# Reshaping a minibinder for a ribonuclease III domain-containing protein

The target is a ribonuclease III domain-containing protein from *Methanomethylophilus alvi*, possibly a single domain of it.

Target sequence: MEKRRIIEKMKQLAELIHYNPGDITHLANAMCVNVLDNGNTSNKEYYNGSLATLGDTVLKMIITEKLYLEGKDRGDITINKSDIEKNTTLHLKTLKYNIQSFAYNDQYFFDEAPQHLQLPNPGHDIYIEAIIGAIYLDRGLKYCKNWIESSELVSI

Starting binder sequence: SKEEKIKDKLFDLGVAVNIVGTKEKDGKKIGIYQVLAVDREAEEEREFFIEFPASSLYEALKKIYDFIKKKGLNPSLDEMRDILKELEELENQ

Backbone model:
């Protein structure tokens, strides 16, 4: 896969999501769905999976901080955090903004194969969490928090 | 646009719709639609992802509406029906 084409597509994605990158390679890593060889053919892992785990952690911390500063008690924080973190909401947002079309592997970009939909199914749809991880690594927690609070991709 | 407003209404109901490709069939363009529908009223949230060809947004939503109704999913059927009626009127213009 040509690196220049990846960077070009990631610049388009960054513009779409209102993210001003310093190092765009983190965003490229977030959209990479190369299969990792883990010896288990029935439970595939993808390159962007660990970045999605990081992004999930960052998101949870930011939500919890916001609710604490709003004066919510323990029970309210638990309830509201659960609603915002629902994977189904993130899956709906991914499809709404066509985020999955920017995904790629070592062979093709997923928006270049309209006759065969090879987009990851909803159970693999971790792109928004991976993007959060990428933004955090690139610009740090304060920028990431401001981005999340203004983003249409994440409802907090 | 009216189409964008309808997609926003669908999103509030837990339905996301996107066109990811086109193909020709019998000399006509047919869109390849991806639809994600979430049933938030079930005891556990369930989601259904389907991909199918359709000639319009109206046809695509009618297929997902019929699927939701067949599965017995609640509670968006009445609001979906109203949206389908609005889309039908738009396509007849």
């Amino acid at each position: 896969m040509e690196k220049r084409r990846i960077i070009e597509k990631m610049k388009q994605l960054a513009e779409l999501i209102h993210y001003n990158p310093g190092d765009i390679t983190h965003l490229a890593n977030a959209m990479c769905v190369n299969v990792l060889d883990n010896g288990n053919t029935s439970n595939k892992e993808y390159y962007n999976g660990s970045l999605a785990t990081l992004g999930d952690t960052v998101l949870k911390m930011i939500i919890t901080e916001k609710l604490y500063l709003e004066g919510k008690d323990r029970g309210d924080i638990t309830i509201n955090k659960s609603d915002i973190e629902k994977n189904t909401t993130l899956h709906l947002k991914t499809l709404k903004y066509n985020i999955q079309s920017f995904a790629y592997n070592d062979q093709y970009f997923f928006d270049e194969a309209p006759q065969h939909l090879q987009l990851p199914n909803p159970g693999h749809d971790i792109y928004i969490e991976a993007i959060i991880g990428a933004i955090y690594l690139d610009r740090g927690l304060k920028y990431c928090k401001n981005w999340i609070e203004s983003s249409e991709l994440v409802s907090i | 646009s009216k189409e964008e407003k309808i997609k926003d209404k669908l999103f509030d109901l837990g339905v996301a719709v996107n066109i990811v490709g086109t193909k020709e069939k019998d000399g006509k363009k047919i869109g390849i639609y991806q639809v994600l529908a979430v049933d938030r009223e079930a005891e556990e949230e369930r989601e259904f992802f389907i991909e199918f060809p359709a000639s319009s947004l109206y046809e695509a939503l009618k297929k997902i509406y019929d699927f939701i109704k067949k599965k017995g999913l609640n509670p968006s059927l009445d609001e979906m029906r109203d949206i389908l009626k609005e889309l039908e009127e738009l396509e007849n213009q």

All structures and binding outcomes here are computational predictions, and none has been measured.

## The binder's second and third strands

The first mutant has isoleucine in place of Val35 and phenylalanine in place of Leu36. It ranks far worse than the starting binder, which remains the working design. On the binder's second strand, Val35 only grazes target Leu95, while Leu36 rests against target His91, Leu92 and Pro122. The mutant has no reliable docked position. An aromatic ring may crowd the space that leucine fills, though neither change is tested alone.

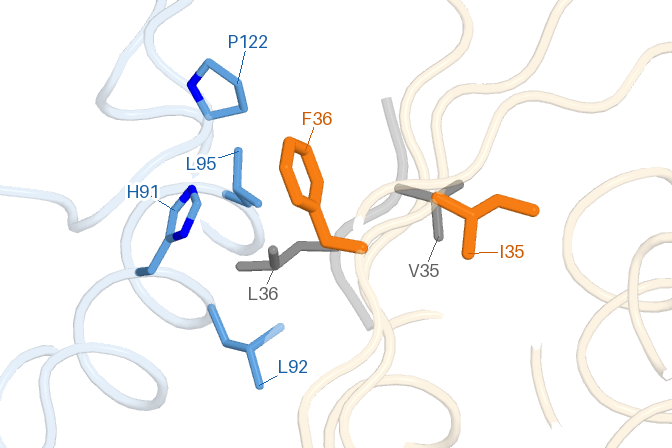
Phe36 and Ile35 of the binder near target His91, Leu92, Leu95 and Pro122, with old side chains gray, new ones orange and target residues blue. Throughout, dashed lines are the polar contacts of just the one model drawn; only those that persist from model to model count as bonds in the text.

With phenylalanine in place of Glu47, the binder is expected to be much weaker. The glutamate, on the third strand, hydrogen-bonds to target His91, and without it no convincing complex forms. Phenylalanine cannot make that bond and adds a rigid ring, so lost polarity and added bulk could both contribute. Glu47 stays.

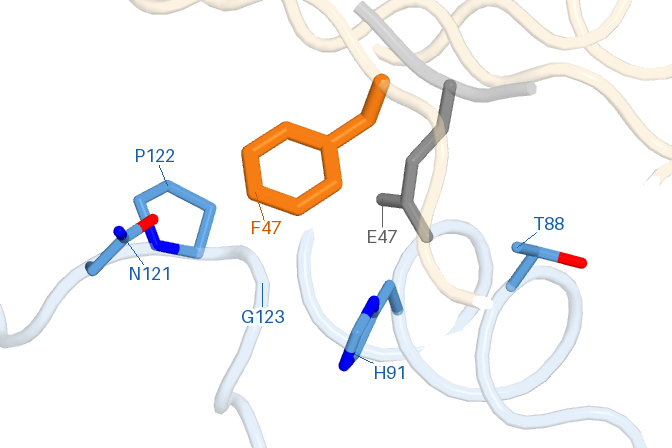
Phenylalanine in place of binder Glu47, with target Thr88, His91 and Pro122.

## The first strand and the loop before it

A mutant with asparagine in place of Gly14 outperforms the working design in silico. Either residue in this loop makes only glancing contact with target Leu92. The gains appear elsewhere: the backbone of binder Ile19 hydrogen-bonds to target Asn98, binder Lys23 meets target Gln115, and binder Arg40 hydrogen-bonds to target Thr88. Asparagine is less flexible than glycine and may steady the loop, helping the sheet settle against the target. Asn14 is carried forward.

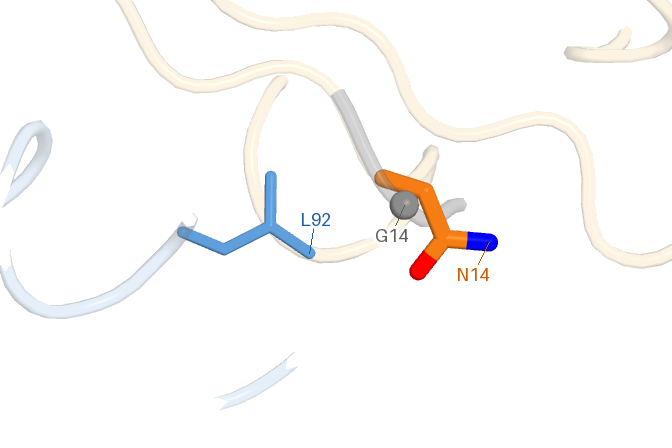
Asparagine in place of binder Gly14, beside target Leu92.

Next come serine in place of Asn18, alanine in place of Glu47 and tyrosine in place of Phe49. This mutant is predicted to bind more tightly and becomes the working design. Asn18 lies against target Asn98 and hydrogen-bonds to the backbone of target Leu95 and Lys96. The shorter serine sits against Leu95 and bonds to target Asn98 and Gln100, and binder Val20 now reaches Gln100 too, although Lys23 lets go of target Gln115. Tyr49 keeps the ring contact with target Pro122, while Ala47 gives up the bond to target His91. Serine's new bonds are a plausible source of the gain, but the credit cannot be divided.

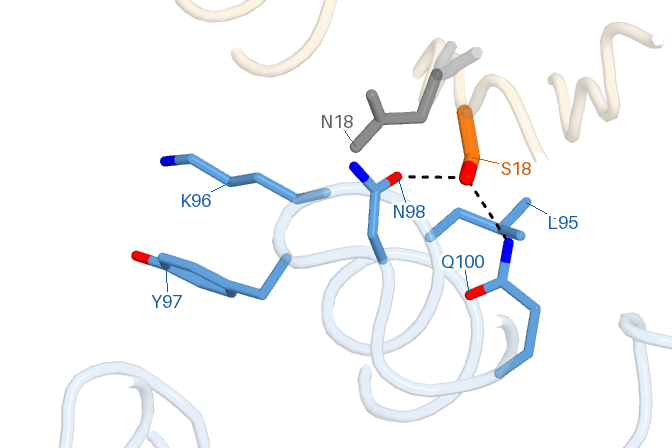
Serine in place of binder Asn18, among target Leu95, Lys96, Asn98 and Gln100.

## Around target Thr88 and His91

Leucine in place of Arg40 makes the binder far inferior by the score, and the change is dropped. From its loop, the arginine hydrogen-bonds to target Thr88 and Thr89. The leucine mutant cannot be placed on the target with confidence. A shorter, purely hydrocarbon side chain probably makes a poor neighbor for these hydroxyl-bearing residues.

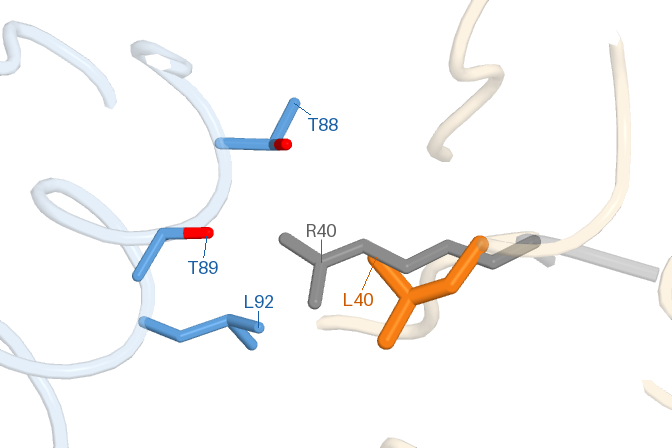
Leucine in place of binder Arg40, overlaid on the earlier design's pose near target Thr88, Thr89 and Leu92.

Valine in place of Ala37, together with glutamate in place of Ala47, ranks better, and both changes enter the working design. Ala47 scarcely reaches target Thr88, whereas the restored glutamate lies against target Thr88 and Pro122 and again hydrogen-bonds to His91. Binder residue 37 has no lasting target contact in either form. The visible gain is therefore at position 47, but valine favors β-strands and may also help by firming up the sheet.

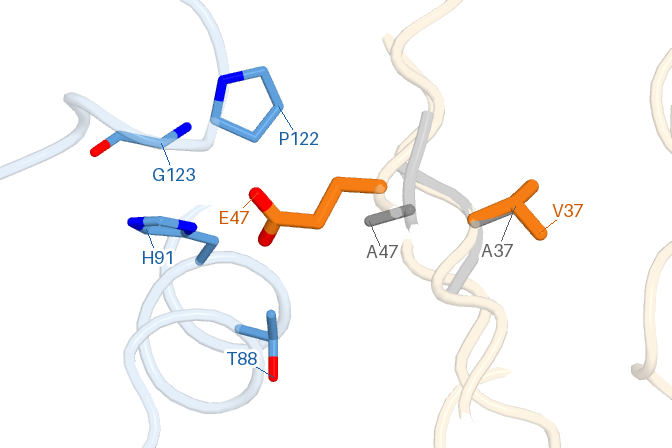
Glu47 and Val37 of the binder, shown with target Thr88, His91 and Pro122.

The following mutant has serine in place of Gly21, tyrosine in place of Arg40 and threonine in place of Glu51. It is expected to be a stronger binder and takes over as the working design. Ser21 rests on target Asp111, which glycine only brushes. Tyr40 trades arginine's hydrogen bonds for packing against target Thr88, so position 40 need not be charged. Residue 51 has no steady target contact before or after.

The binder also shifts on the target. Its Val20 meets target Ser101, its Gln34 meets Pro122, and its Glu47 adds a hydrogen bond to Thr88. In exchange, binder Ala16 leaves target Leu95, Gln34 leaves target Phe110, and Glu45 loses its salt bridge to target Lys86. The benefit may come from this new seating as a whole.

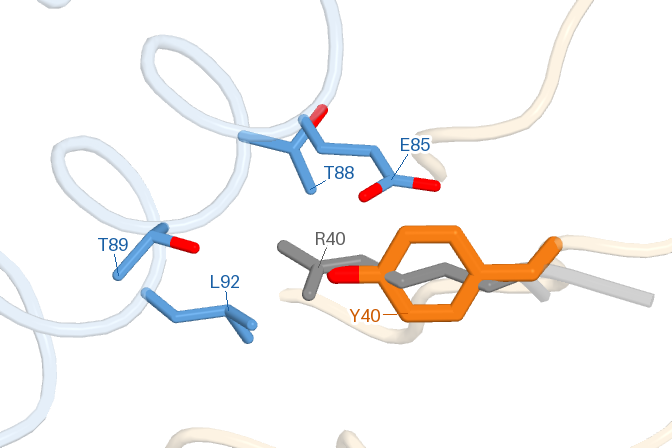
Tyrosine in place of binder Arg40, near target Glu85, Thr88, Thr89 and Leu92.

With aspartate in place of Glu47, the mutant is predicted to bind more weakly, so glutamate is kept. Glu47 both packs against and hydrogen-bonds to target Thr88 and His91. Aspartate has the same charge but is one methylene shorter, and it only skims His91. Binder Tyr40 also loses touch with target Thr88. Negative charge alone seems insufficient here, because the side chain must also span the gap.

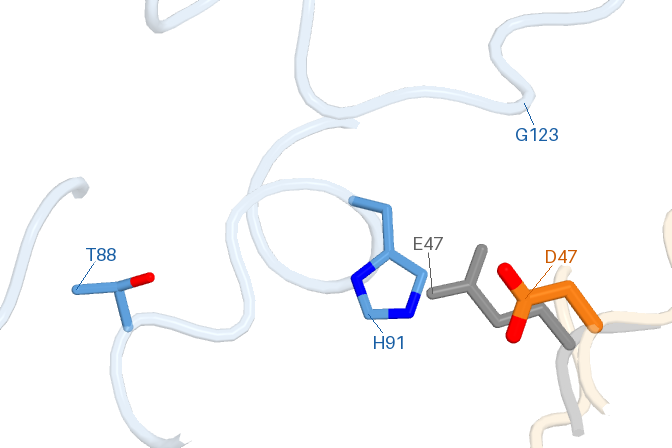
Aspartate in place of binder Glu47, facing target Thr88 and His91.

## The surface around target Leu92

A mutant with isoleucine in place of Ala16, serine in place of Lys23 and asparagine in place of Thr51 underperforms badly in silico and is set aside. No dependable complex emerges. Of the replaced residues, only Ala16 has a steady contact, against target Leu92. Isoleucine may be too large for that spot, though serine and asparagine could also destabilize the strands they occupy.

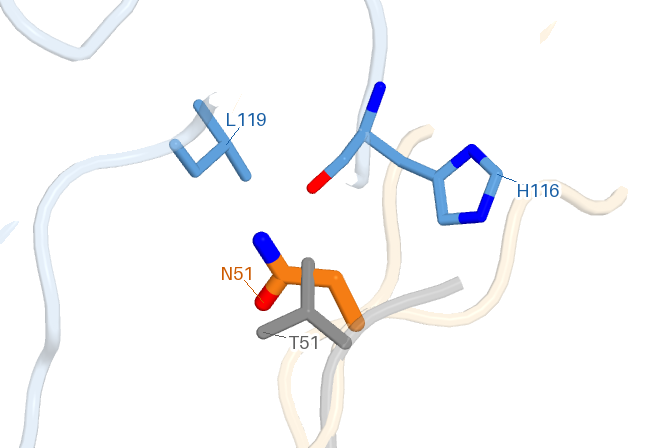
Asparagine in place of binder Thr51, superposed on the earlier design's pose near target His116 and Leu119.

Histidine in place of Phe11, with isoleucine in place of Val17, ranks much worse and leaves the working design unchanged. Phe11 projects from the binder's first helix onto target Leu92, Lys93 and Lys96, while Val17 is only marginally in touch with target Leu95. The mutant's docking is uncertain. Leucine and the hydrocarbon stems of lysines offer a greasy surface, which the smaller, polar histidine ring would probably cover less well, though Ile17 may share the blame.

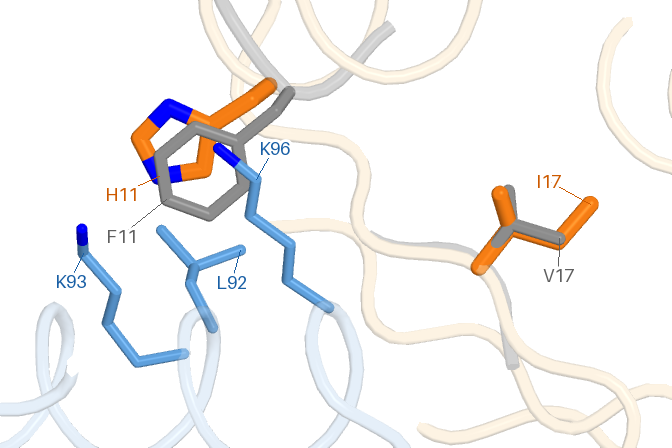
His11 and Ile17 of the binder, laid onto the earlier design's pose beside target Leu92, Lys93 and Lys96.

Another mutant carries leucine in place of Phe11, glycine in place of Asn14 and phenylalanine in place of Tyr40. It is expected to be a far weaker binder and is not retained. Leu11 still meets target Leu92 and Lys96 but misses Lys93. Phe40, lacking tyrosine's hydroxyl, leaves target Thr88 and just grazes Leu92, and binder Gln34 comes off target Pro122. Gly14 touches the target as lightly as asparagine does, but it undoes a change that helped on its own. Several modest losses may be adding up.

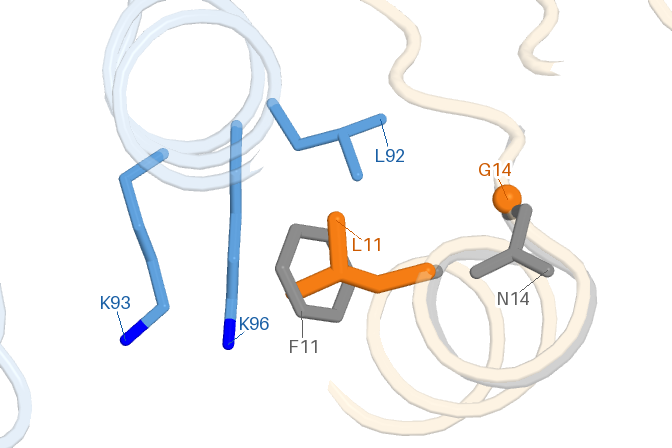
Leu11 and Gly14 of the binder, with target Leu92, Lys93 and Lys96.

## The target's loops and the Gln100 region

Histidine in place of Ser21, aspartate in place of Tyr49 and asparagine in place of Phe52 give a mutant that is far inferior by the score. It finds no credible docking arrangement and is discarded. In the working design, Ser21 lies against target Asp111, and Tyr49 covers target Pro122 and Gly123. Aspartate cannot supply the flat face that suits a proline ring, and histidine may crowd the Asp111 loop. Phe52 has no steady target contact, so replacing it more likely affects the binder's own fold.

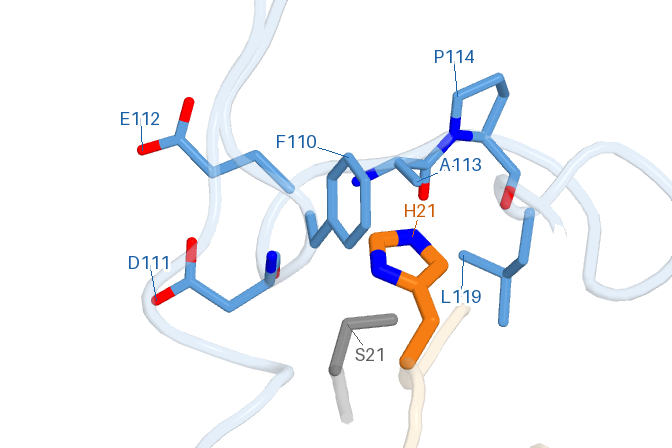
Histidine in place of binder Ser21, overlaid on the earlier design's pose along the target loop from Phe110 to Pro114.

With threonine in place of Ser18, tyrosine in place of Arg46 and glutamine in place of Glu47, the binder is predicted to bind much more weakly. Its position on the target is no longer well defined, and the changes are rejected. Threonine adds a methyl group where serine fits against target Leu95 and bonds to Gln100. Glutamine keeps glutamate's length but removes the charge beside target Thr88 and His91. Either could matter, as could an indirect effect from residue 46, which as arginine makes no steady target contact.

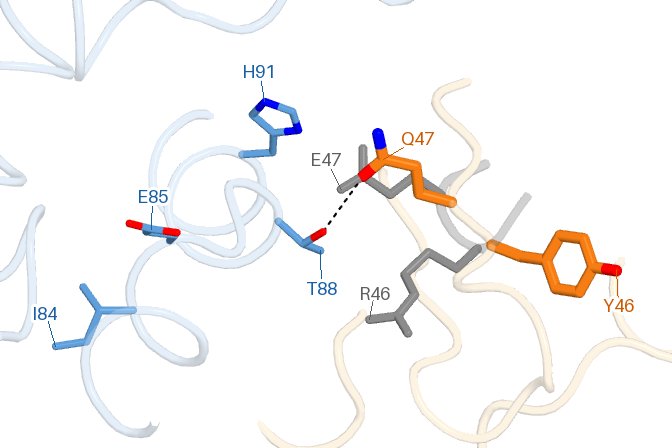
Gln47 and Tyr46 of the binder, near target Glu85, Thr88 and His91.

Serine in place of Asp8, methionine in place of Phe11 and asparagine in place of Ser18 together rank far worse, with no trustworthy complex, so the working design stands. Serine cannot reproduce the salt bridge from Asp8 to target Lys96, and methionine swaps the ring over target Leu92 for a flexible chain. Both changes could loosen the first helix's hold. Asn18 docks well enough in earlier designs, although it may suit the shifted binder less.

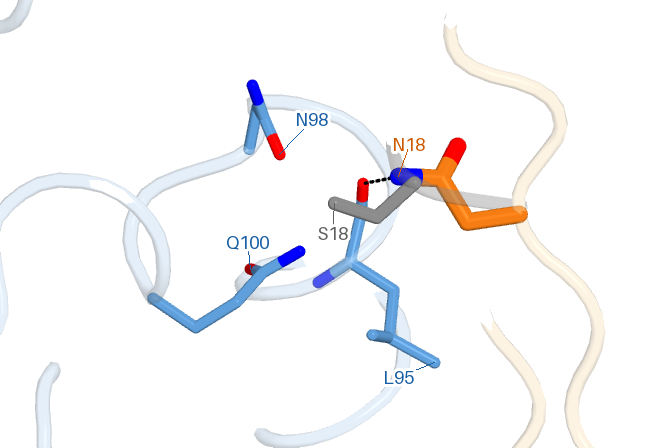
Asparagine in place of binder Ser18, with target Leu95, Asn98 and Gln100.

Glutamate in place of Gln34 underperforms by a wide margin in silico, and glutamine stays. This second-strand residue keeps its hydrogen bond to target Gln100 but loses its packing against Pro122. That difference seems small for so large a drop. One possibility is that a charge is costly to shield from water here, whereas a neutral amide of nearly the same shape is not.

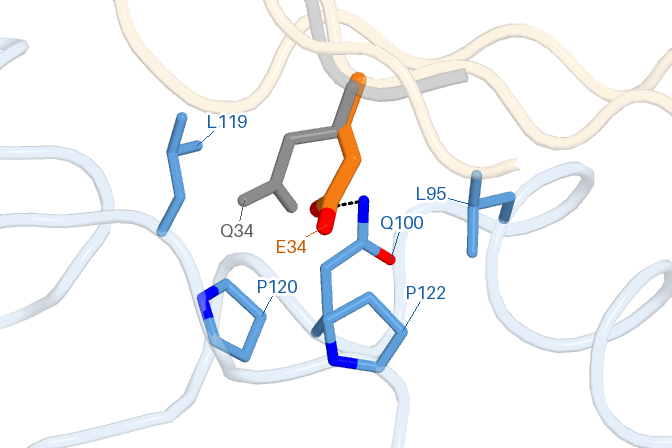
Glutamate in place of binder Gln34, among target Leu95, Gln100, Leu119 and Pro122.

A mutant with asparagine in place of Ser18, glycine in place of Ser21 and threonine in place of Tyr49 is expected to be a much weaker binder and is not adopted. Asn18 bonds to the backbone of target Leu95 and lies on Asn98, giving up serine's bond to Gln100. Gly21 loses target Asp111, and Thr49 keeps target Pro122 but not Gly123. Binder Ala16 and Gln34 regain target Leu95, yet Ile19 loses its backbone bond to target Asn98 and Val20 leaves target Ser101. Much of the first strand thus appears to loosen.

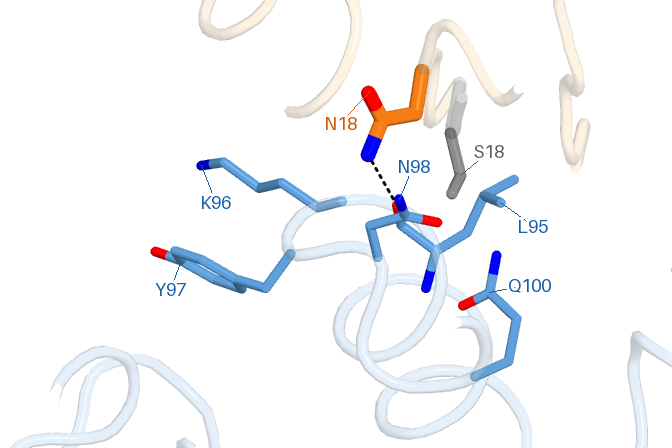
Asparagine in place of binder Ser18, beside the target stretch from Leu95 to Gln100.

## Along the target helix from Leu92 to Lys96

Leucine in place of Ala16, threonine in place of Val35 and leucine in place of Pro53 rank far below the working design, which is kept. The mutant has no clear binding position. As with the earlier isoleucine, a larger residue 16 may leave too little room for target Leu92, but neither mutant isolates this. Val35 has only slight contact with target Leu95 and Pro53 has no steady target contact, so those changes might act through the fold.

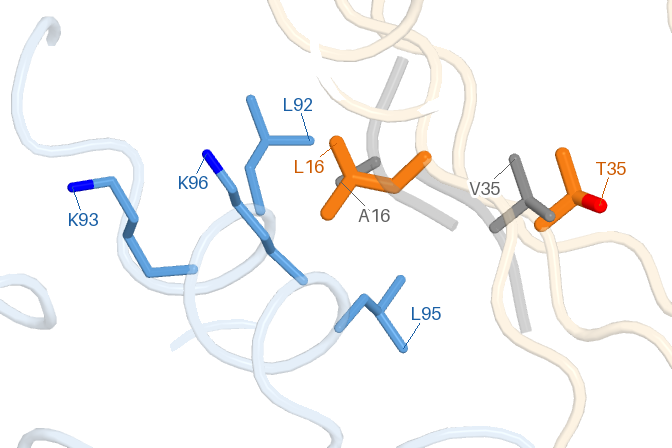
Leu16 and Thr35 of the binder, with target Leu92, Lys93, Leu95 and Lys96.

Tyrosine in place of Phe11, arginine in place of Glu47 and isoleucine in place of Thr51 make a mutant that is inferior by the score, and it is not kept. Tyr11 preserves the contacts with target Leu92, Lys93 and Lys96. Arg47 still packs against target Thr88 and bonds to His91, and it trades the Thr88 hydrogen bond for a salt bridge to target Asp125. Ile51 reaches target Gln115 and Gln118, with a backbone bond to the former.

Elsewhere, binder Val20, Gln34 and Glu45 pick up target Asp111, Gln118 and Thr88, respectively. However, binder Ser21 leaves Asp111, Gln34 leaves target Pro122, and Tyr40 leaves Thr88. The new contacts apparently do not make up for the ones they displace.

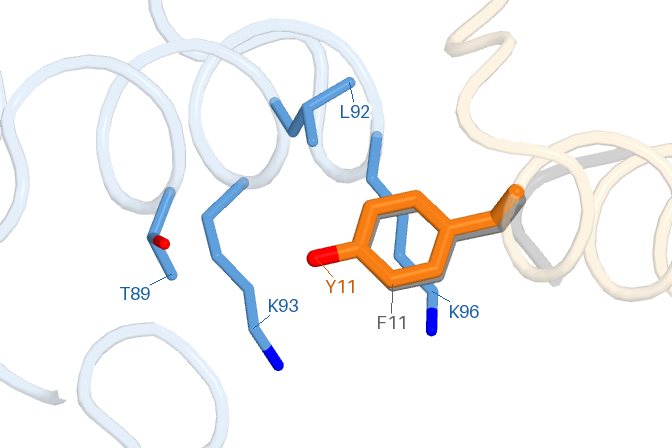
Tyrosine in place of binder Phe11, against target Thr89, Leu92, Lys93 and Lys96.

## The complete interface

The best design overall is the working design, which differs from the start by Asn14, Ser18, Ser21, Val37, Tyr40, Tyr49 and Thr51. It ranks far better than the starting binder, and its interface is predicted with confidence.

Final binder sequence: SKEEKIKDKLFDLNVAVSIVSTKEKDGKKIGIYQVLVVDYEAEEEREFYITFPASSLYEALKKIYDFIKKKGLNPSLDEMRDILKELEELENQ

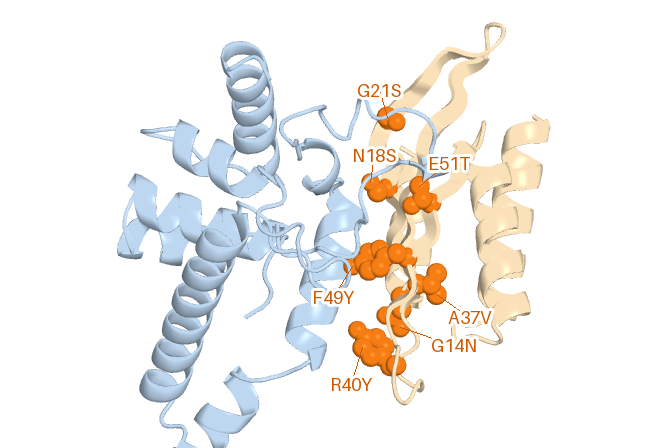
The whole final complex, with the target pale blue, the binder pale orange and the side chains that differ from the start as orange spheres.

The predictions favor a hydrophobic center over target Leu92, made of the binder's aromatic Phe11, small Ala16 and aliphatic Leu36 and Val38, with Asp8 pairing with target Lys96 alongside. At target Thr88 and His91, they favor the reach and hydrogen bonding of binder Glu47, with Tyr40 nearby. Target Gln100 is best served by neutral polar partners, binder Ser18 and Gln34, while the backbone of Ile19 bonds to target Asn98. Toward the target's loops, binder Val20 meets Ser101 and Phe110, Ser21 meets Asp111, and the ring of Tyr49 covers Pro122 and Gly123. Asn14 appears to help indirectly.

The clearest things to avoid, each tested alone, are glutamate at binder position 34, leucine at 40, and aspartate or phenylalanine at 47. With less certainty, because these come with other changes, the predictions also disfavor extra bulk at 16 and 36 and the loss of a six-membered aromatic ring at 11 or 49.